Recognition of a Selaginella SAM domain protein by an antibody Fv

An arginine on one of the target's helices stands where the antibody's heavy and light chains meet, offering a charged tip, an aliphatic stem and a backbone open to hydrogen bonding. It belongs to a SAM domain-containing protein from Selaginella moellendorffii. Nothing here is measured in a laboratory: structures and outcomes alike are computed.

Target sequence: MQTLEEYLGNGVLAGSSKIFTTNGYDDVHSLKSMTKNDMKSLGLTKQQQNALELRAFLDGHGLFEYADALEATRKTLAELRRGSSSVLSTRYGMKKGHASRFMEQESPLGDPKFTAGGCYLFNFTCLCNP

Starting antibody: VH: EVKLQESGAELVKPGASVKLSCKASGYTFTSYFMDWVKQRPGQGLEWIGNIYPYRGAANYNEKFKNKATLTVDTSSSTAYMQLSSLTSDDSAVYYCARVGASYSSGSSNLYVFWGQGTSVTVSS VL: DIVMTQSQKFMSTSVGDRVSITCKASQNVRKYLSWYQQKPGKSPKPLIYWASNRHTGVPDRFTGSRSGTDFTLTISNVQSEDLADYFCEQDDGDVLTFGAGTKLELK

Predicted starting complex, target first:
């Protein structure tokens, strides 16, 4: 079982579990349910919001082993996914099959969608990153 | 204040090995890739590879895969690079650095830092 | 590997002038280009990240711009302390690669 501290990792979210638990986000499932408005209301920085988005995506695709390393690139989830999959393996140490999975846009329903204004669906969650 | 303090200059014989160090301070050492870069006289900079200190996992430019070995000691916040089977082509200044793109974010957007460089001279 | 070409190795200028240093990528690197200043015997100092963003503490006379794969560092109102090597670096390919540098000299 992944603890909240293990999920928050060793980057910009390290040591911030209390702000989440104090507000009822006391397990990984609850933490992953936060909206962008929820994150803003907690006073999270843009970097922290981007880190949460990245970690939720990686966890939902069975790629969480890469969470700290990919956060360390200082690129957002969107920025990483607009790049080359070969960069993920050669620069950031992702196995090739994992890099391919990271770059796929298919949801569990097989129909990834983007909307105008930079939002897209991921695991039934609209991810907006203007 | 972020600092990357590299070890002192090295004079070495061909065929030997050398281990360079880079001590980091002023930031969470395990949270960022550490890169190593070679600079030869006449302005050729070459990326050797990087290491992610939390996992100790290194990634190499194929050109240096059989020349350099990157390691870390997280308890001392120190990155190391060992260069093996030295030749005159290995004579250069070697930098440790946090390089590459950074977040487009507020006042804490200072993610690019370079060590002062370590000169390695391989005697003929 | 992505080749970063700085076609001019040397540029002569005068204090108060405007100078432009170019860097061309052999393929699209998107915005992921940085500019560095390096003085003799010193390590590189970061100037610009993501093509056009100044690092903290860099004077606003330094500006970066991009047109496709062509990148430009412009120094307006050149000062004597701006005499240095300037090189670009891309962070979008499998291997980080650097331009060979342009040395800015006073006339």
């Amino acid at each position: 079982m992944q603890t909240l501290e293990e999920y928050l990792g060793n980057g910009v979210l390290a040591g911030s579990s209390k702000i989440f638990t104090t507000n009822g986000y006391d397990d990984v499932h609850s933490l992953k349910s936060m909206t962008k408005n929820d994150m803003k209301s907690l006073g999270l920085t843009k970097q922290q919001q981007n880190a949460l988005e990245l970690r939720a995506f990686l966890d939902g695709h069975g790629l969480f082993e890469y969470a700290d390393a990919l956060e360390a690139t200082r690129k957002t989830l969107a920025e990483l996914r607009r790049g080359s999959s070969s960069v993920l393996s050669t620069r950031y140490g992702m196995k090739k099959g994992h890099a391919s999975r990271f770059m796929e846009q298919e949801s569990p329903l097989g129909d990834p969608k983007f909307t105008a204004g930079g939002c897209y669906l991921f695991n039934f969650t609209c991810l907006c990153n203007p | 204040e972020v600092k990357l303090q590299e070890s002192g200059a090295e004079l070495v014989k061909p065929g030997a090995s050398v281990k360079l160090s880079c001590k980091a301070s002023g930031y969470t050492f395990t949270s960022y890739f550490m890169d190593w870069v070679k600079q030869r006289p006449g302005q050729g900079l070459e990326w050797i590879g990087n290491i992610y200190p939390y996992r100790g996992a290194a990634n190499y430019n194929e050109k240096f895969k059989n020349k350099a070995t990157l390691t870390v000691d997280t308890s001392s916040s120190t990155a190391y690079m060992q260069l093996s089977s030295l030749t005159s082509d290995d004579s250069a200044v070697y930098y440790c650095a946090r390089v590459g793109a950074s977040y487009s974010s507020g006042s804490s957007n200072l993610y690019v830092f370079w060590g002062q460089g370590t000169s390695v001279t391989v005697s003929s | 590997d992505i080749v970063m070409t700085q076609s001019q190795k040397f540029m002569s200028t005068s204090v108060g002038d405007r100078v432009s240093i170019t860097c061309k990528a052999s393929q699209n690197v998107r915005k992921y280009l940085s500019w560095y200043q390096q003085k003799p015997g010193k390590s590189p100092k970061p100037l610009i990240y993501w093509a056009s963003n100044r690092h903290t503490g860099v004077p606003d006379r330094f500006t970066g711009s991009r047109s496709g794969t062509d990148f430009t560092l412009t120094i307006s109102n050149v000062q004597s302390e701006d005499l240095a090597d300037y090189f670009c670096e891309q962070d979008d390919g499998d291997v980080l690669t650097f331009g060979a540098g342009t040395k800015l000299e006073l006339k």

The prefixes H: and L: mark the antibody's heavy and light chains, each numbered sequentially, and unprefixed residues belong to the target. At the start the arginine, Arg91, pairs with L:Asp91 and rests against H:Trp47, H:Asn59 and L:Leu96. Heavy-chain aromatic rings cover Ala69, Ala72 and Arg74, while the light chain meets Glu79 and Arg82. Each mutant is compared with the parent sequence, the best design up to that point.

1. With L:V95P, predicted affinity for the target increases. This CDR-L3 position only grazes Arg91 as either valine or proline, so the benefit may be indirect, perhaps through proline restraining the loop. Its neighbour L:Asp94 lets go of Ser86 and Val87, while H:Ser31 and H:Ser108 gain hydrogen bonds with Arg74. The swap enters the parent sequence.

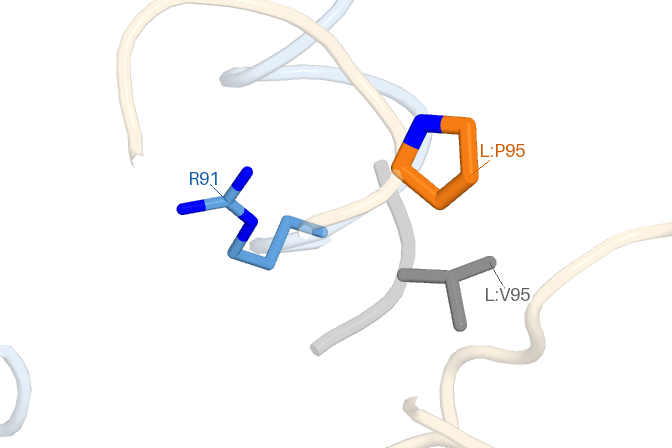
L:V95P beside Arg91, with the old side chain gray, the new one orange and target residues blue. Each close-up shows one of several predicted models, with close polar atoms joined by dashes; some don't hold up in repeat predictions, and the text doesn't count them.

2. Once H:Y54G+L:D94A is introduced, the antibody is modelled as a far weaker binder. In the parent, H:Tyr54 of CDR-H2 lies against Asn10, and L:Asp94 of CDR-L3 makes a hydrogen bond to Thr90 and a salt bridge to Arg91. Both swaps remove the groups that make these contacts, but the mutant has no reliable bound structure and neither can be blamed alone. The parent stands.

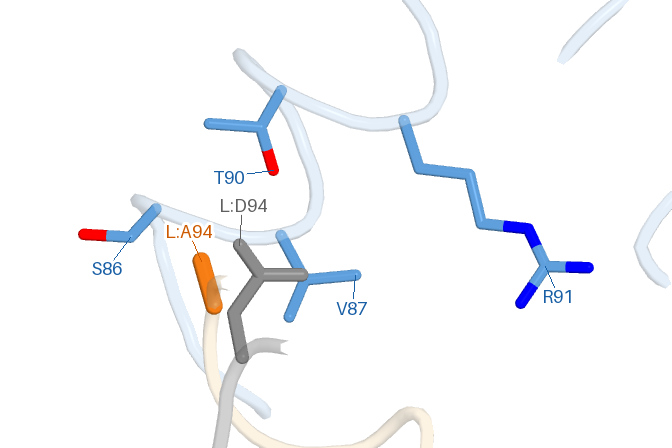
L:D94A with Ser86, Val87, Thr90 and Arg91.

3. The mutant L:Y32F is classed as sharply reducing predicted affinity. This CDR-L1 tyrosine merely brushes Arg82, yet without its hydroxyl the antibody cannot be placed on the target with confidence. The contacts do not explain so large an effect, and the swap is set aside.

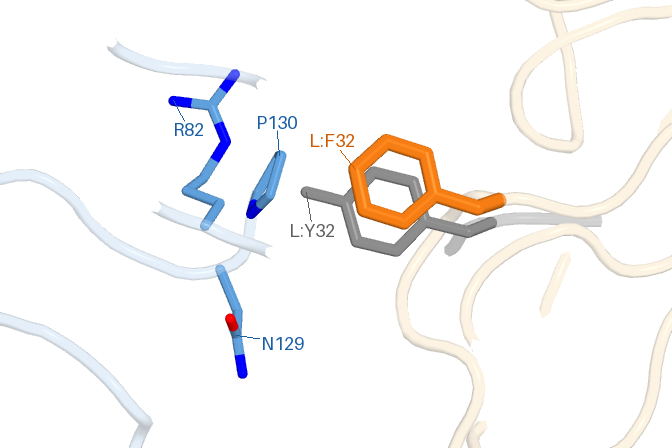
L:Y32F laid onto the parent's pose, with Arg82, Asn129 and Pro130.

4. H:Y103P is expected to leave binding about as it is. The CDR-H3 tyrosine spreads across Gln47, Asn50, Arg74, Lys75 and Thr76, whereas proline reaches only Gln47. A broad contact can apparently be worth little, or its loss may be offset by a stiffer loop. Tyrosine is retained.

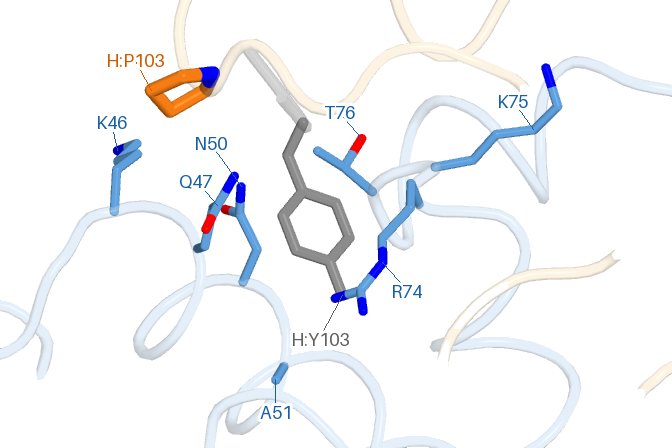
H:Y103P with Gln47, Asn50, Arg74, Lys75 and Thr76.

5. Modelling L:Y32E suggests essentially unchanged binding. Glutamate turns the tyrosine's glancing contact with Arg82 into a salt bridge. Charged groups must shed water to pair, a cost that may cancel the attraction here. The swap is not adopted.

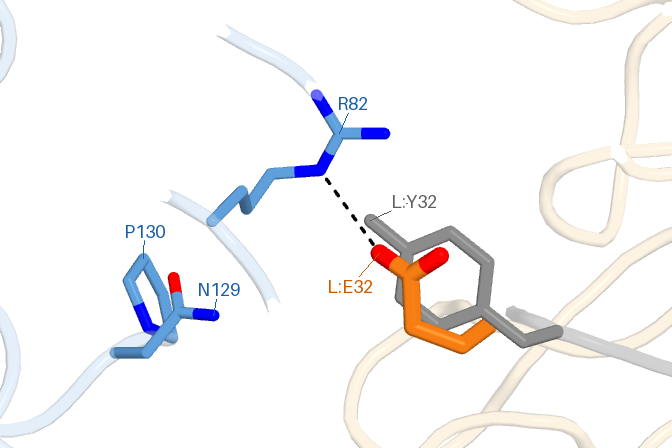
L:Y32E with Arg82, Asn129 and Pro130.

6. With L:L96H, predicted affinity falls steeply. The CDR-L3 leucine nestles against Arg91, and the histidine mutant yields no dependable complex. A polar, rigid ring is plausibly a poor substitute for an aliphatic surface beside the arginine, so leucine stays.

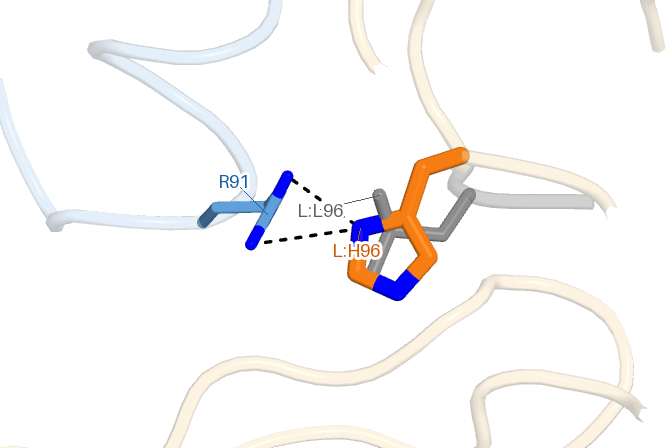
L:L96H beside Arg91.

7. Once H:Y54W+L:G93N is introduced, the antibody is predicted to bind far more weakly. The swaps enlarge the ring that meets Asn10 and add a side chain to a CDR-L3 glycine whose backbone hydrogen-bonds to Arg91. Crowding or loop strain could be responsible, but the mutant's placement is too uncertain to tell. Neither swap is kept.

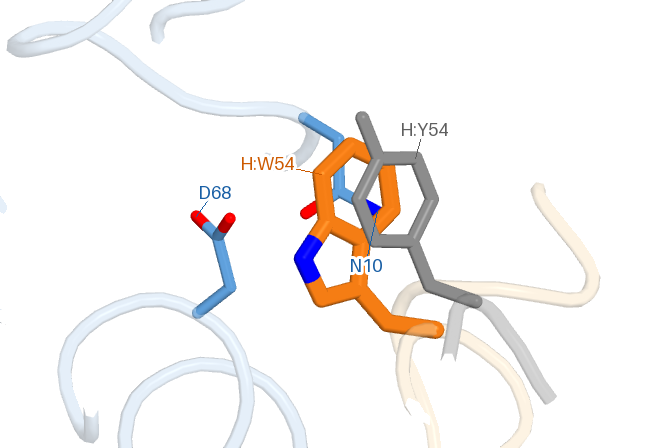
H:Y54W laid onto the parent's pose, with Asn10 and Asp68.

8. The mutant H:Y52F+H:N59D is computed to be strongly affinity-reducing. In CDR-H2 of the parent, H:Tyr52 covers Asp68, Ala69 and Ala72 and hydrogen-bonds to the Asp68 backbone, while H:Asn59 bonds to the backbones of Arg91 and Gly93. Each swap removes a hydrogen-bond donor, a plausible cause, although no trustworthy structure emerges to confirm it. The parent is unchanged.

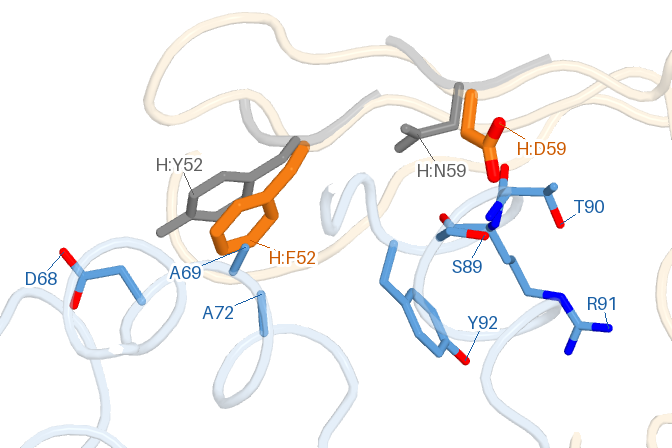
H:Y52F+H:N59D laid onto the parent's pose, with Asp68, Ala69, Ala72, Arg91 and Tyr92.

9. H:S31D+H:S102I is expected to weaken binding greatly. H:Ser31 of CDR-H1 hydrogen-bonds to the Asn10 backbone and, through its own backbone, to Arg74. H:Ser102 of CDR-H3 only skims Gln47 and Arg74. Added charge at the first or bulk at the second may be at fault, but no clear binding mode is found, and both serines remain.

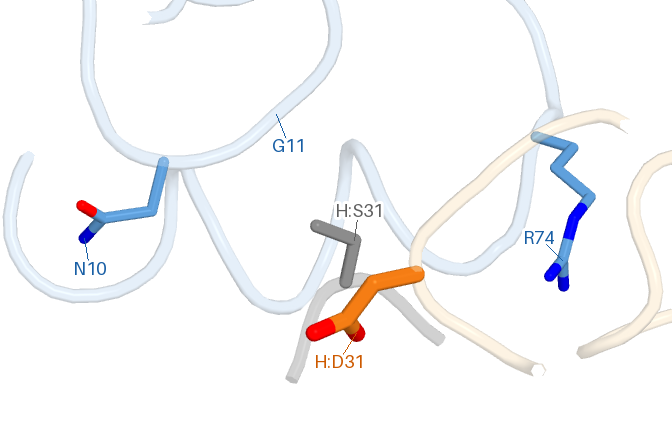
H:S31D with Asn10, Gly11 and Arg74.

10. Modelling L:D92Y+L:D94G suggests better binding. In CDR-L3, L:Asp92 scarcely reaches Val87, whereas the tyrosine lies on Gly83 and Ser84 and its backbone hydrogen-bonds to Ser84. L:Gly94 gives up the aspartate's links to Thr90 and Arg91 but bonds through its backbone to Ser86 and Arg91. L:Tyr32 also settles against Arg82, and L:Pro95 against Thr90. A closer main-chain fit seems to outweigh the lost salt bridge, though the credit cannot be divided. Both swaps are carried forward.

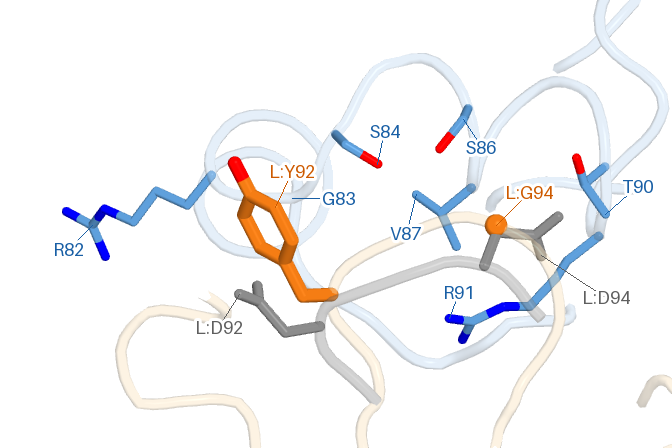
L:D92Y+L:D94G with Gly83, Ser84, Ser86, Val87, Thr90 and Arg91.

11. With H:Y32F, predicted affinity stays about where it is. Either ring at this CDR-H1 position leans on Arg74, which suggests that the hydroxyl adds little. A hydrogen bond from H:Tyr52 to Asn10 disappears without evident cost. The parent keeps tyrosine.

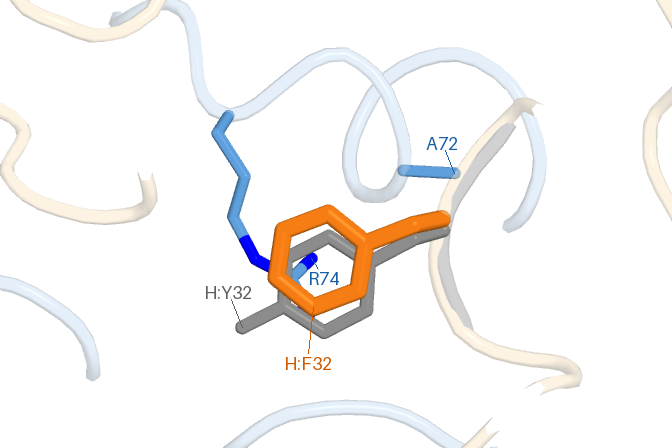
H:Y32F with Ala72 and Arg74.

12. Once H:S31N+H:S104G+L:Y32F is introduced, the antibody is modelled as a tighter binder. H:Asn31 keeps the backbone hydrogen bond to Arg74 but lacks the one made by the serine side chain. Neither H:Ser104 nor H:Gly104, in CDR-H3, has a lasting target contact. L:Phe32 stays on Arg82 and extends to Gly83. No single swap can be credited, and all three join the parent sequence. Since L:Y32F alone fares badly in mutant 3, its effect appears to depend on context, possibly the remodelled CDR-L3.

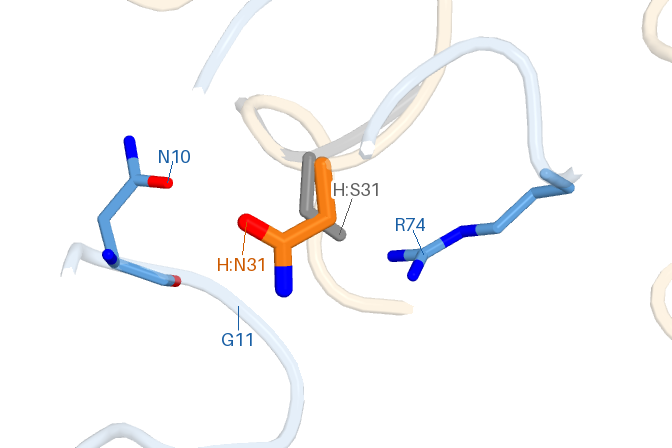
H:S31N with Asn10, Gly11 and Arg74, the old binder laid onto the new pose.

13. The mutant H:A101T is classed as roughly neutral for predicted affinity. The CDR-H3 alanine is just within reach of Gln47, and threonine adds only a faint touch on Arg74, probably too marginal to matter. Elsewhere L:Phe32 slips off Gly83. Alanine is retained.

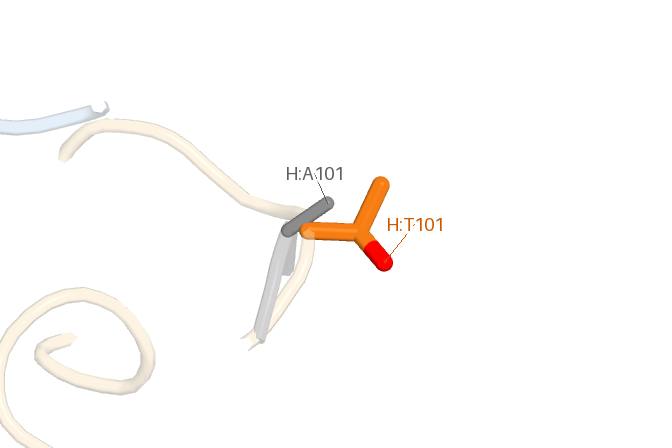
H:A101T, with no target residue near enough to draw.

14. H:N59D is expected to weaken binding. Aspartate still rests on Arg91 and bonds to the Gly93 backbone, but loses the hydrogen bond to the Arg91 backbone, probably because a carboxylate cannot donate to a carbonyl as an amide can. The backbones of L:Asp91 and L:Gly94 also release Arg91, and a new bond to it from H:Tyr111 apparently fails to compensate. This swap may thus account for part of the loss in mutant 8, and it is discarded.

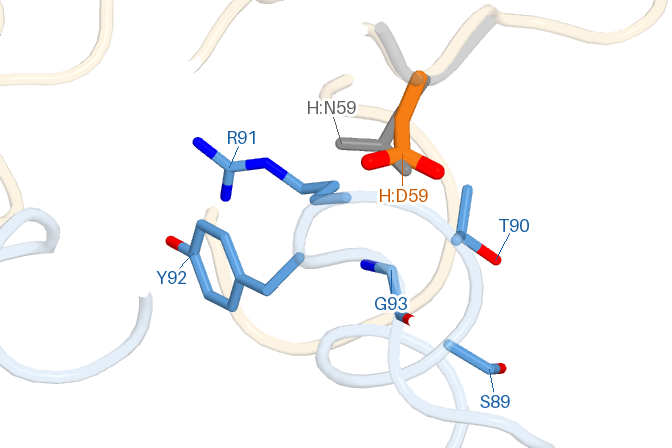
H:N59D with Thr90, Arg91, Tyr92 and Gly93.

15. Modelling H:S108D+L:G93Y+L:P95L suggests poorer binding. In CDR-H3, H:Asp108 stays against Lys75 but loses the serine's packing and hydrogen bond with Arg74, and brings negative charge close to Glu79. L:Tyr93, like the glycine before it, only grazes Ser84, Ser86 and Val87, while L:Leu95 largely loses proline's contact with Thr90. Repulsion and a looser CDR-L3 could both contribute, despite a new bond from the H:Gly104 backbone to Glu79. None of the swaps is kept.

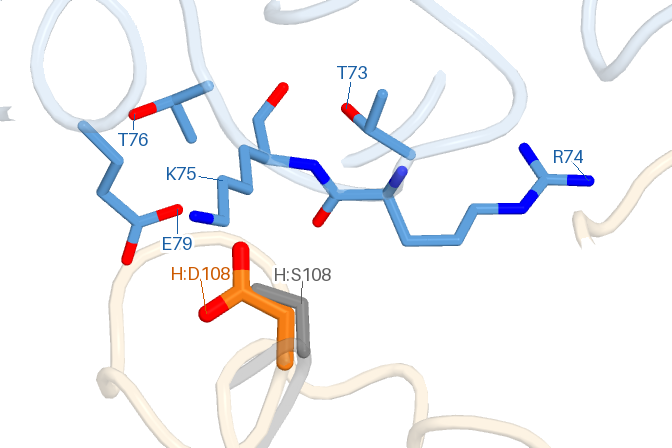
H:S108D with Arg74, Lys75 and Glu79.

16. With L:N28R, predicted affinity hardly moves. Neither side chain at this CDR-L1 position engages the target consistently, so the added charge presumably finds no partner. A hydrogen bond between H:Asn109 and Lys75 is lost without apparent penalty. The parent stands.

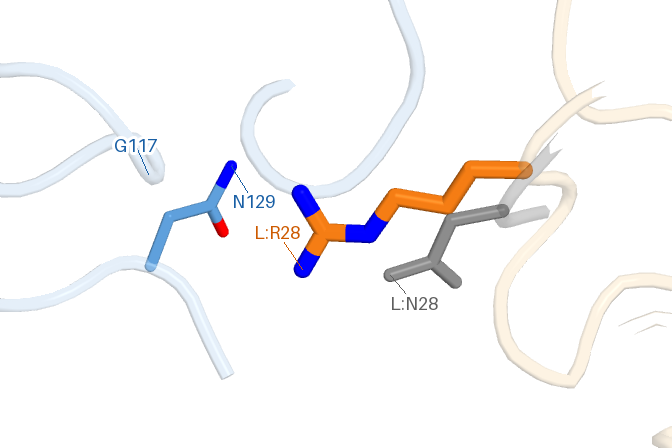
L:N28R with Gly117 and Asn129.

17. Once L:F32G is introduced, the antibody is predicted to be neither a clearly tighter nor a clearly weaker binder. The ring's contacts with Arg82 and Gly83 vanish, as do the bond from L:Arg30 to the Arg82 backbone and the salt bridge from L:Asp91 to Arg91. In possible compensation, L:Trp50 comes to rest on Arg82, and the positive charge of L:Arg30 no longer crowds that arginine. Phenylalanine is retained.

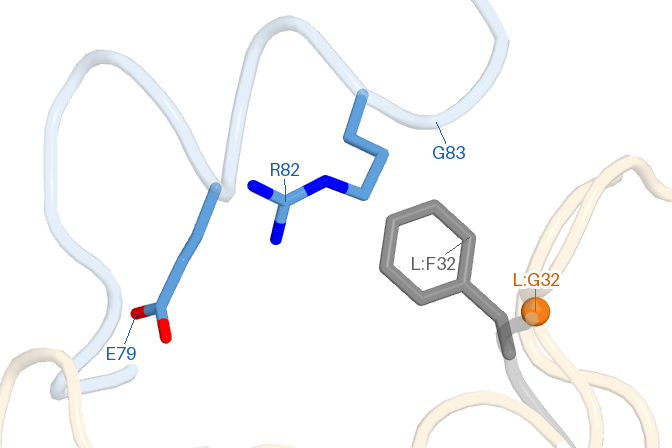
L:F32G with Glu79, Arg82 and Gly83.

The best design is mutant 12, which carries H:S31N+H:S104G+L:Y32F+L:D92Y+L:D94G+L:V95P and is predicted to bind far better than the starting antibody.

Final sequence: VH: EVKLQESGAELVKPGASVKLSCKASGYTFTNYFMDWVKQRPGQGLEWIGNIYPYRGAANYNEKFKNKATLTVDTSSSTAYMQLSSLTSDDSAVYYCARVGASYGSGSSNLYVFWGQGTSVTVSS VL: DIVMTQSQKFMSTSVGDRVSITCKASQNVRKFLSWYQQKPGKSPKPLIYWASNRHTGVPDRFTGSRSGTDFTLTISNVQSEDLADYFCEQDYGGPLTFGAGTKLELK

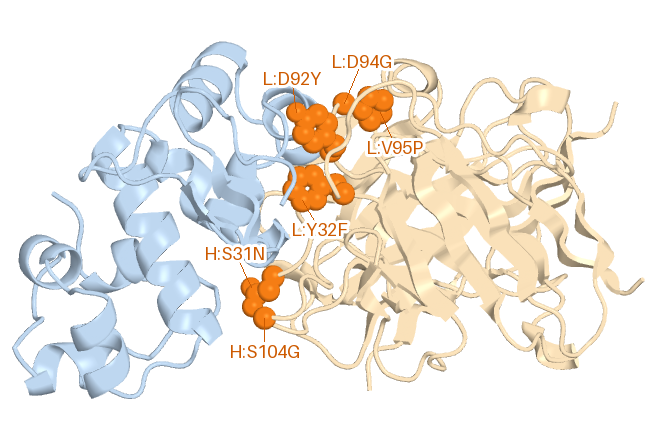
The whole final complex, with the target pale blue, the binder pale orange and side chains that differ from the start as orange spheres.

Against this target, the predictions favor enclosing Arg91 from both chains. H:Trp47 and L:Leu96 supply nonpolar surfaces, the amides of H:Asn50 and H:Asn59 bond to its backbone, and L:Asp91 offers a countercharge, though that salt bridge appears dispensable. Along the stretch from Gly83 to Arg91, they favor a CDR-L3 that fits closely and bonds through its main chain, with L:Tyr92 and L:Gly94 as a pair, followed by L:Pro95. The rings of H:Phe33 and H:Tyr52 cover the Ala69 and Ala72 patch, and H:Tyr54 meets Asn10. Arg74 is served by a ring at H:32, the backbone at H:31 and a small neutral hydrogen-bonding side chain at H:108.

The predictions disfavor histidine at L:96 and aspartate at H:59. With less certainty, because these swaps come in combinations, they also disfavor replacing H:Tyr54 or L:Gly93, and placing an acid at H:31 or near Glu79. H:103 tolerates a large change, while L:32 depends on its surroundings. Neither an extra salt bridge nor a broader contact is enough by itself to raise predicted affinity.